# A helical minibinder against a DUF3168 protein

The starting design is an 84-residue minibinder that lays its second and third helices against a DUF3168 domain-containing protein from Pseudomonadota. Nothing here has been measured: the structures and all changes in binding are a model's predictions.

Target: MRTTVYARLFDRLADLIPSLQSAHAGAVFCAPPRIPDDMAVYCHIAAVEGDMRLIELADDNQKKGAVMPAPWLKLRVDMANKLAEVLEMEDTFGYQVIYTGGSAVNPRRAQINMFAMNWLQVMVNFELCFQPADVSVAA

Starting design: GLRERIKEYERQLLELIKEVQKILPGSGPEYALKRALRIMEKVVENADKMSDEEVLDKLEHLIELAESVVKSFKKDFEEFKKEQ

Predicted starting complex, target first:
Amino acid sequence: MRTTVYARLFDRLADLIPSLQSAHAGAVFCAPPRIPDDMAVYCHIAAVEGDMRLIELADDNQKKGAVMPAPWLKLRVDMANKLAEVLEMEDTFGYQVIYTGGSAVNPRRAQINMFAMNWLQVMVNFELCFQPADVSVAA
Amino acid sequence: GLRERIKEYERQLLELIKEVQKILPGSGPEYALKRALRIMEKVVENADKMSDEEVLDKLEHLIELAESVVKSFKKDFEEFKKEQ
């Protein structure tokens, strides 16, 4: 087992998104729900620059009256070093950004990344798998 | 009956939430378990549209998820402490 939360976060992403290494910017992946009436989860590859990727994870916000939505996450992924970190997170408790400019860093950085890693572990436990989705503006 | 089975699942989930809160309040696992509780409430709210077996199957799966989250959390929390 890799020892840092950032390495473990990467490992969960790699488990969930088999095509992560080869994905292009603009690609959209969908993990269909394994429990009826749950929401699908979408992954948008927002940017690719060399071994770095910027990705967004969100559930299907289209369902009305749905259970509490999954947190929206924006992550930076380093394929070369096999590390990932949260840049932004939004959930029912609010919006968090890790780097606010200059040298300012959110003091909850480690806890937010642990939260994200645990959340992705939920998806892994449910055997979710992100597969290429038809391109749309739904994201 | 169905109502007693639902109450037992709710009790189990609340116990798991308390367990996580003792370890690290305000954590990601606490959020995930509270989300699971809201999913349970939604399933119960819609129970008249499903068979009893269908309701109980959904709740059993939800408890299995919650238990796996707590197990993973305990392991990851011990590793996280070593990193600090």

On binder helix 2, Tyr31 and Ala32 rest against the target's Trp119, while Arg35 forms a salt bridge with target Asp38. Helix 3 follows a target helix from Phe126 back to Met114, and its acidic Asp76 and Glu83 pair with the target's Arg12 and Arg8. Each variant is made from the best design so far, the incumbent, and compared with it.

## Along helix 3

The first variant combines L65I and F80L. Binder Leu65 lies against target Phe126, and Phe80 against target Ala110 and Met114. Computed binding goes down. The variant cannot be placed reliably, so no contacts explain the loss, and neither swap can be singled out.

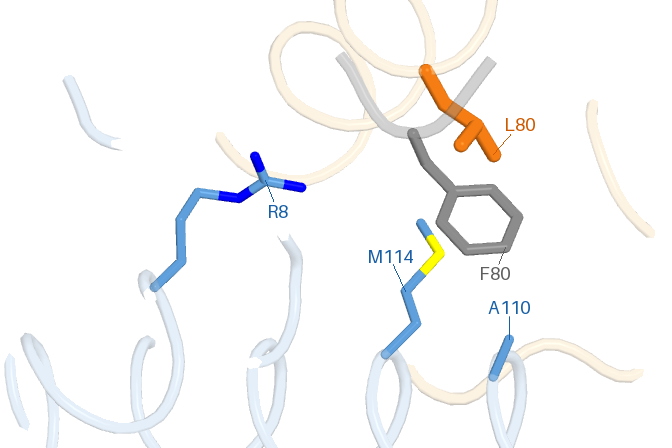
F80L laid onto the earlier pose, with the old side chain gray, the new one orange, and target Arg8, Ala110 and Met114 blue. These views use one predicted model apiece and draw its polar contacts as dashes; the description keeps to bonds found in a majority of the models.

Next, L65P replaces the same leucine, and E79V removes a glutamate that only grazes target Arg8. Computed binding is about level, and the starting design stays. Pro65 meets target Asn125 and Phe126, Val79 remains peripheral, and binder Arg38 picks up target Val67. The added contacts may offset proline's usual cost to a helix.

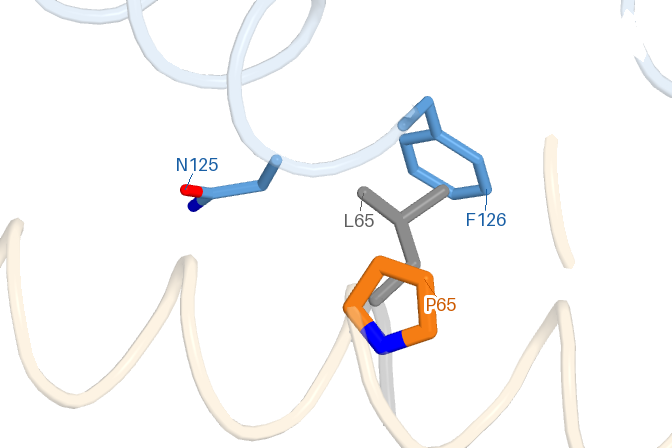
L65P beside target Asn125 and Phe126, with the old binder laid onto the new pose.

## The charged edges

K58R changes a helix 3 lysine that hardly reaches Pro36, in a target loop. Computed binding goes up sharply, and this variant becomes the incumbent. Arg58 now lies against that proline, and binder Arg38 gains target Val67. Arginine's broad, flat guanidinium group probably covers the proline ring better than lysine's narrow tip.

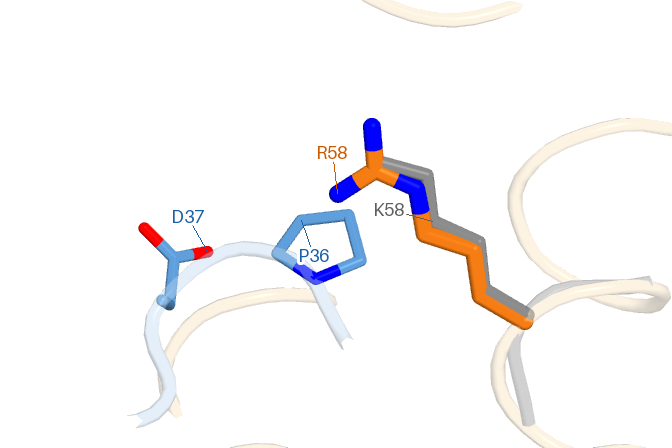
K58R next to target Pro36 and Asp37.

R38K and D76T come together. Binder Arg38 leans on target Val67, while Asp76 pairs with target Arg12 and touches Met117. Computed binding goes down a long way, and no dependable pose emerges. Threonine cannot form a salt bridge, a plausible cause, though this variant alone cannot separate the swaps.

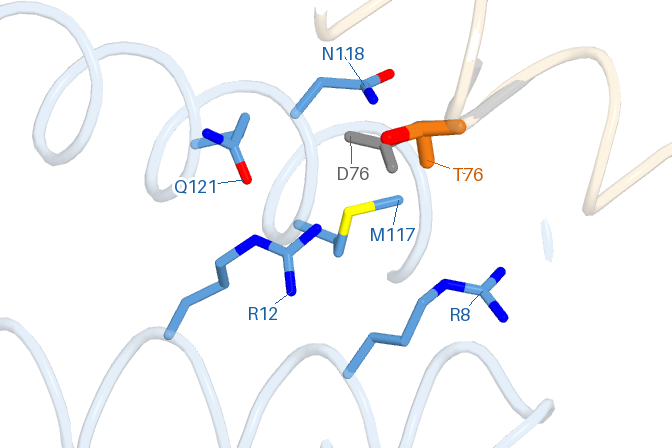
D76T laid onto the earlier pose, near target Arg8, Arg12 and Met117.

R58L puts leucine in place of the arginine covering target Pro36. The result is a large fall in computed binding, with the binder's placement uncertain. A hydrophobic side chain seems insufficient here. Since lysine also trails arginine, the site may need shape and reach as well as charge.

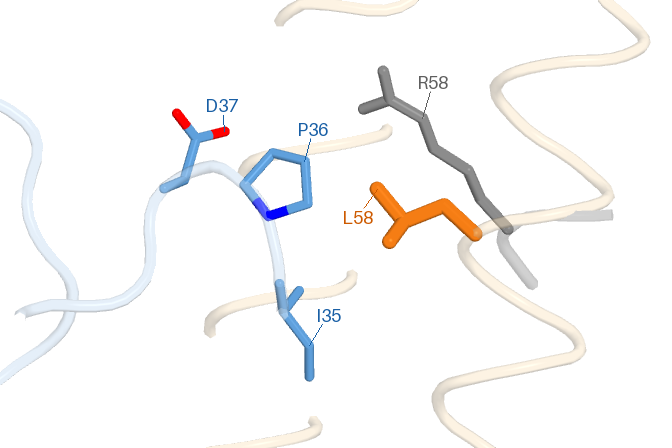
R58L by target Ile35, Pro36 and Asp37.

R38K now appears alone, changing the residue on target Val67. Computed binding holds steady, and the incumbent keeps its arginine. Lysine makes the same contact, presumably through its similar aliphatic stem. This points to D76T, alone or in combination, as the source of the earlier pair's loss.

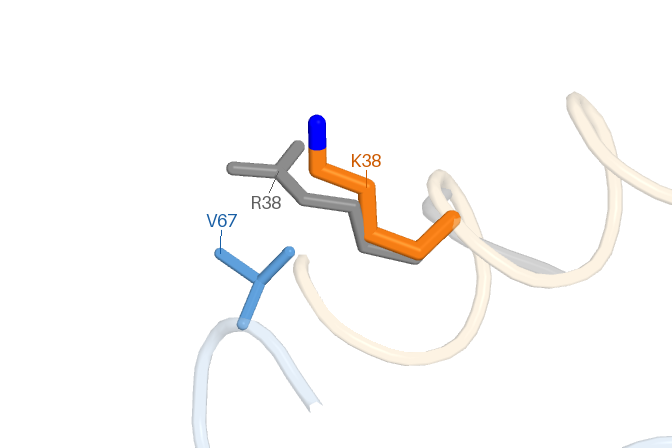
R38K alongside target Val67.

## The hydrophobic center and the acidic loop

A32G and A36L alter neighboring turns of helix 2. Ala32 touches target Val122, whereas Ala36 has no lasting partner. Computed binding goes up, and both swaps are carried forward. Leu36 reaches target Phe126, which binder Val69 releases, and Gly32 only skims the surface. Binder Arg35 and Arg58 gain hydrogen bonds to the target backbone at Met39 and Pro36, respectively. Leucine may fill a gap while glycine lets the helix settle, but the credit belongs to the pair.

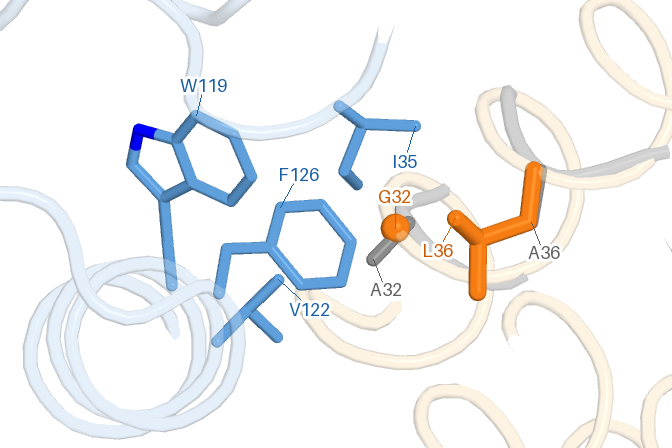
A32G and A36L among target Ile35, Trp119, Val122 and Phe126.

L62M and L65Y change two leucines facing target Ile35, which Leu62 brushes and Leu65 now rests against. Computed binding hardly moves, so neither is kept. Met62 stays marginal, while Tyr65 adds target Phe126 and a hydrogen bond to Glu127. Elsewhere, some packing is gained, but binder Ile39 loses target Ile35 and binder Phe77 loses target Met114. The changes may simply cancel.

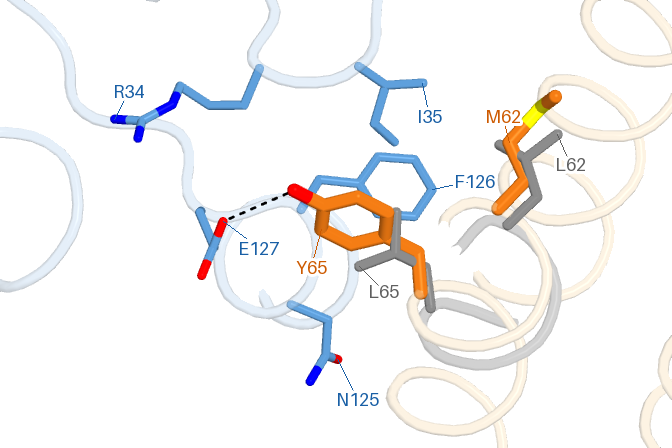
L65Y and L62M near target Ile35, Phe126 and Glu127.

R35Y and D76V each remove a charge. Binder Arg35 pairs with target Asp38 and Asp59, bonds to the Met39 backbone and lies on Trp119; binder Asp76 contacts target Arg12 and Met117. Computed binding goes down steeply, leaving no trustworthy pose. Lost salt bridges are the likely reason, though each swap's share is unknown.

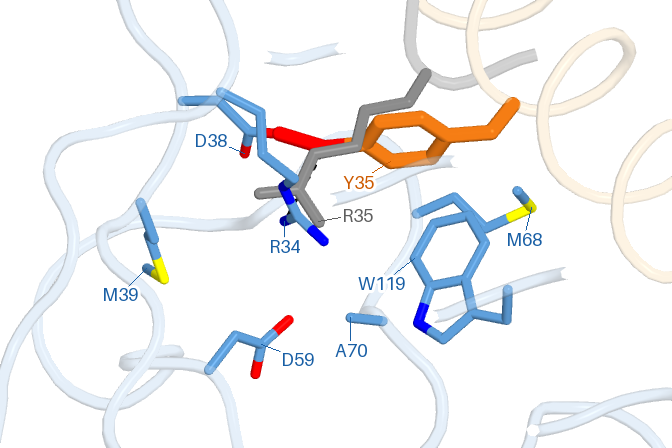
R35Y amid target Asp38, Met39, Asp59 and Trp119.

I39R replaces an isoleucine lying across Ile35, Asp37 and Asp38 of the target loop. Computed binding drops heavily. Arg39 keeps those neighbors and even forms a salt bridge with Asp38, but binder Arg58 loses both its hydrogen bond to target Pro36 and its salt bridge with Asp37. The two arginines may compete for one small loop, so that a new ion pair costs a more useful one.

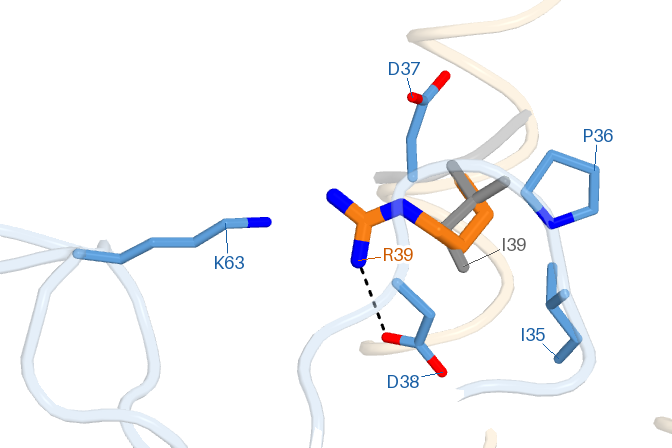
I39R against target Ile35, Pro36, Asp37 and Asp38.

## The C-terminal stretch of helix 3

F80V shrinks the side chain on target Ala110 and Met114. Computed binding is essentially unchanged, and the swap is left behind. Val80 retains Met114, and binder Asp76 gains a salt bridge with target Arg8, while binder Phe77 and Glu83 shed contacts. An aromatic ring appears dispensable here.

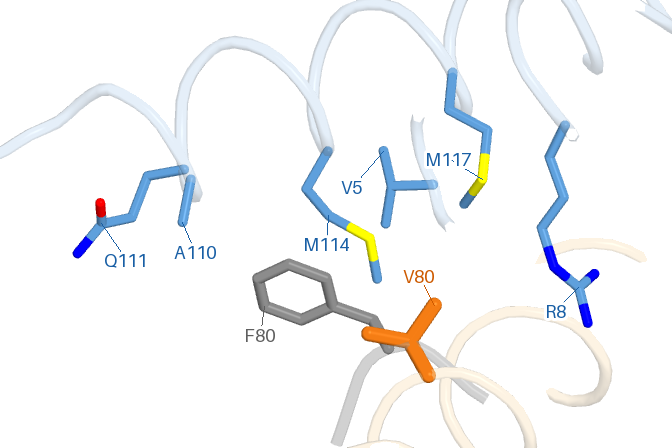
F80V with target Val5, Ala110, Met114 and Met117.

D76E lengthens the acid that pairs with target Arg12 and touches Met117. There is no clear change in computed binding, so aspartate stays. Glu76 keeps Met117 and pairs with target Arg8 instead, suggesting that the negative charge matters more than which arginine receives it.

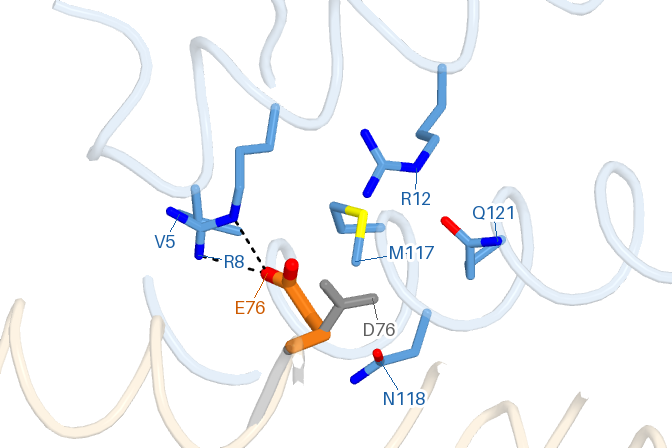
D76E near target Arg8, Arg12 and Met117.

I39Y and E83W act at separate sites. Ile39 sits on the target's acidic loop, and Glu83 contacts target Thr4, the Val5 backbone and Arg8. Computed binding goes down. Tyr39 hydrogen-bonds to target Asp38 and reaches Val67 but leaves Asp37, while Trp83 touches only target Thr3. Binder Tyr31 and Arg35 also exchange their hydrogen bonds to target Asp59 and Met39 for others. Either this rearrangement or the missing glutamate could be responsible.

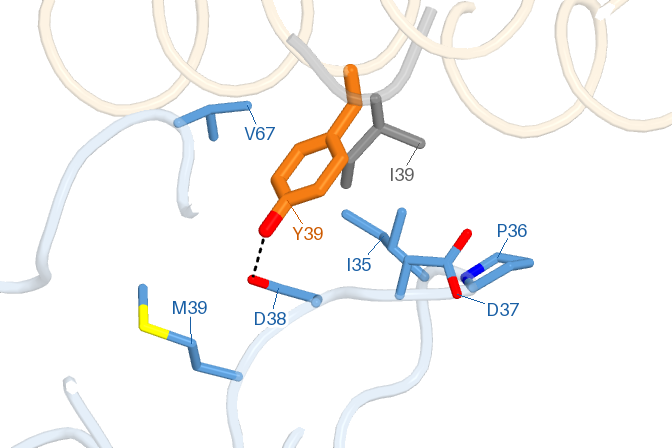
I39Y among target Ile35, Asp37, Asp38 and Val67.

## Around the target's Trp119, Val122 and Ile35

G28Y enlarges a glycine with only glancing contacts. Its companion, Y31I, replaces a tyrosine that hydrogen-bonds to target Asp59 and fits against Trp119 and the stretch from Met68 to Pro71. Together they send computed binding down. Tyr28 takes over part of that surface and bonds to target Asp91, but Ile31 retains only Met68. The new ring apparently does not repay the loss of the old one.

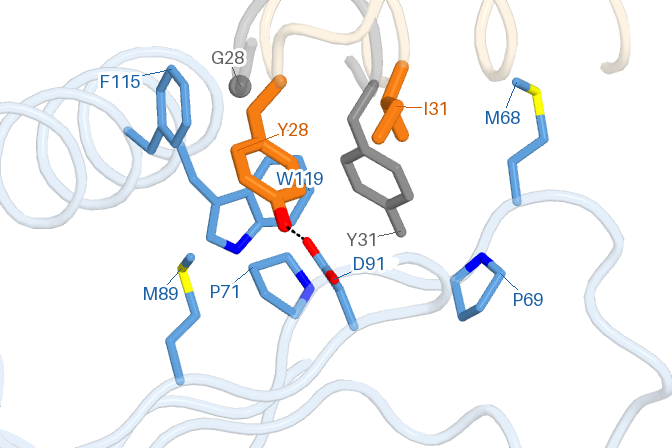
Y31I and G28Y by target Met68, Pro71, Asp91 and Trp119.

L65V and V69A trim helix 3, where Leu65 meets target Ile35 and Val69 meets target Val122 and Asn125. Computed binding goes down by a wide margin. Val65 touches Ile35 and Phe126, but Ala69 no longer reaches Val122. Hydrogen bonds from binder Arg58 to target Pro36, and from the binder's Ser68 backbone to target Asn125, also vanish. Bulk in this region may hold the helix in position for those bonds.

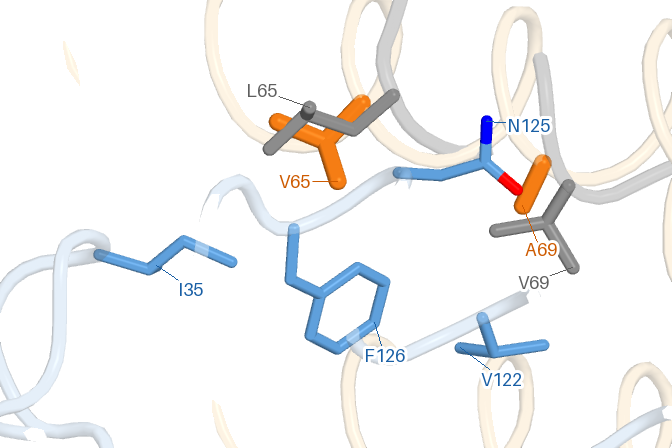
L65V and V69A facing target Ile35, Val122, Asn125 and Phe126.

I39A cuts back the isoleucine on target Ile35, Asp37 and Asp38. Computed binding declines. Alanine scarcely reaches the loop, and binder Arg58 loses its hold on target Pro36 and Asp37. As with I39R, the effect spreads to Arg58, suggesting that isoleucine helps seat the loop against it.

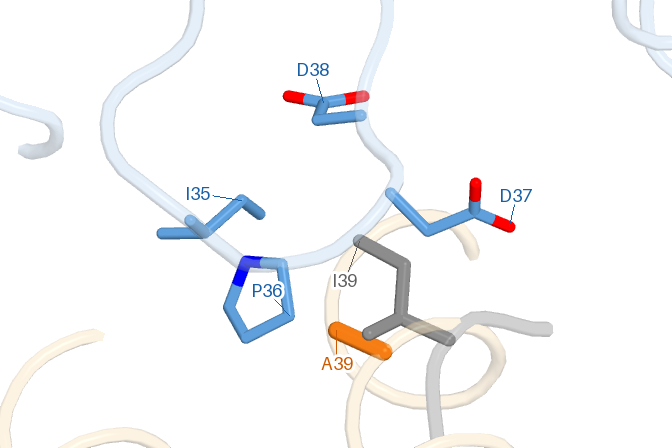
I39A beside target Ile35, Pro36, Asp37 and Asp38.

## The target helix from Met114 to Asn125

P29A and F80L change a proline on target Asn118 and the phenylalanine on target Ala110 and Met114. Computed binding goes up, giving a new incumbent. Ala29 makes only light contact, while Leu80 nestles among target Val5, Met114 and Met117. Binder Asp76 and Glu79 engage target Arg8, and Tyr31 adds target Phe115, although binder Phe77 and Glu83 lose contacts. Leucine may fit this aliphatic patch better than a flat ring. Yet F80L also featured in the first variant's loss, so its own contribution remains unresolved.

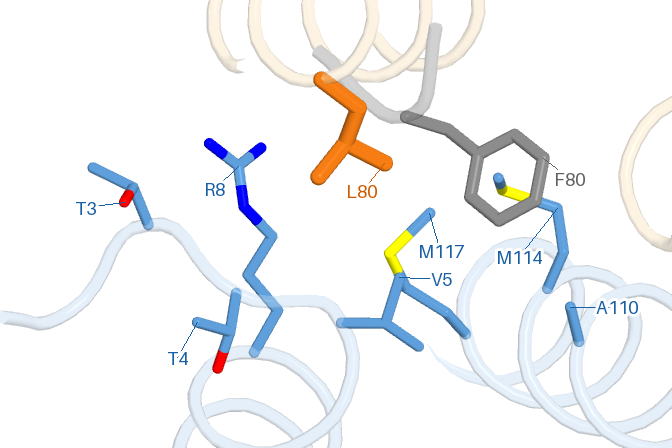
F80L among target Val5, Arg8, Met114 and Met117.

S72L replaces a serine that touches target Gln121 and hydrogen-bonds to Asn125. Computed binding stays much the same, and serine is retained. Leu72 keeps Gln121 without the hydrogen bond, and binder Ser68 and Val69 also let go of Asn125. Extra packing by binder Leu80 on target Thr4 and Arg8 may compensate.

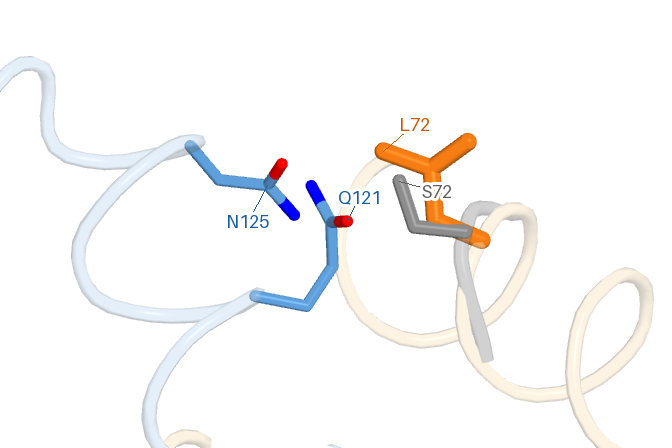
S72L next to target Gln121 and Asn125.

S72D changes that same serine, while L80V shortens the leucine on target Val5, Met114 and Met117. Computed binding is roughly even, and the incumbent stands. Asp72 hydrogen-bonds to target Gln121 and Asn125, and Val80 keeps leucine's partners. That may be enough to balance losing the bonds from binder Ser68 to target Asn125 and from binder Asp76 to target Arg8.

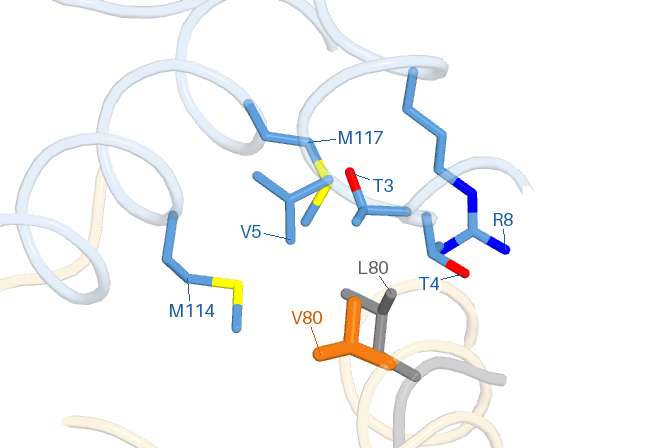
L80V with target Val5, Met114 and Met117.

## The interface as a whole

The best design carries P29A, A32G, A36L, K58R and F80L. Its computed binding is far above that of the start, and its interface is predicted with confidence.

Final design: GLRERIKEYERQLLELIKEVQKILPGSGAEYGLKRLLRIMEKVVENADKMSDEEVLDRLEHLIELAESVVKSFKKDFEELKKEQ

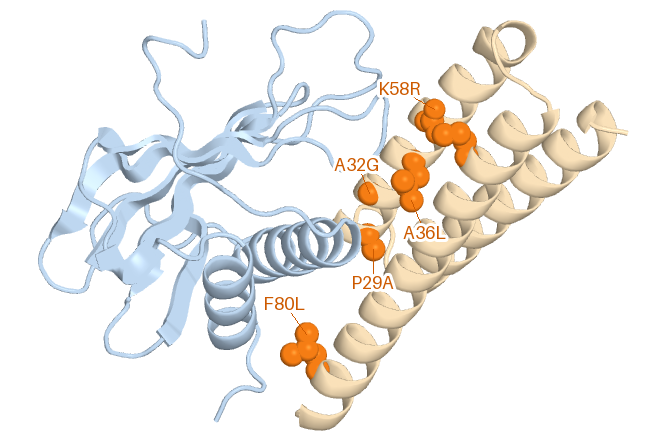
The final complex, with the target pale blue, the binder pale orange, and side chains that differ from the start as orange spheres.

The predictions favor a binder that grips the target's acidic loop with two well-placed arginines: Arg58 on target Pro36 and Asp37, and Arg35 between target Asp38 and Asp59. Arginine at 58 is the one gain traced to a single swap. Nearby, binder position 39 does best with a medium hydrophobic side chain, isoleucine, and position 31 appears to suit tyrosine, with a ring for target Trp119 and a hydroxyl for Asp59.

In the center, they favor aliphatic bulk at binder positions 36, 65 and 69 against target Ile35, Val122 and Phe126, accompanied by small residues at 29 and 32. Further along helix 3, they favor an acid at 76 for target Arg8 or Arg12, and a hydrophobic residue at 80 for Met114. Binder positions 38 and 72 tolerate some change. For predicted binding, the things to avoid are neutralizing the charged anchors, shrinking 65 and 69 together, and adding a contact that dislodges Arg58 from the loop.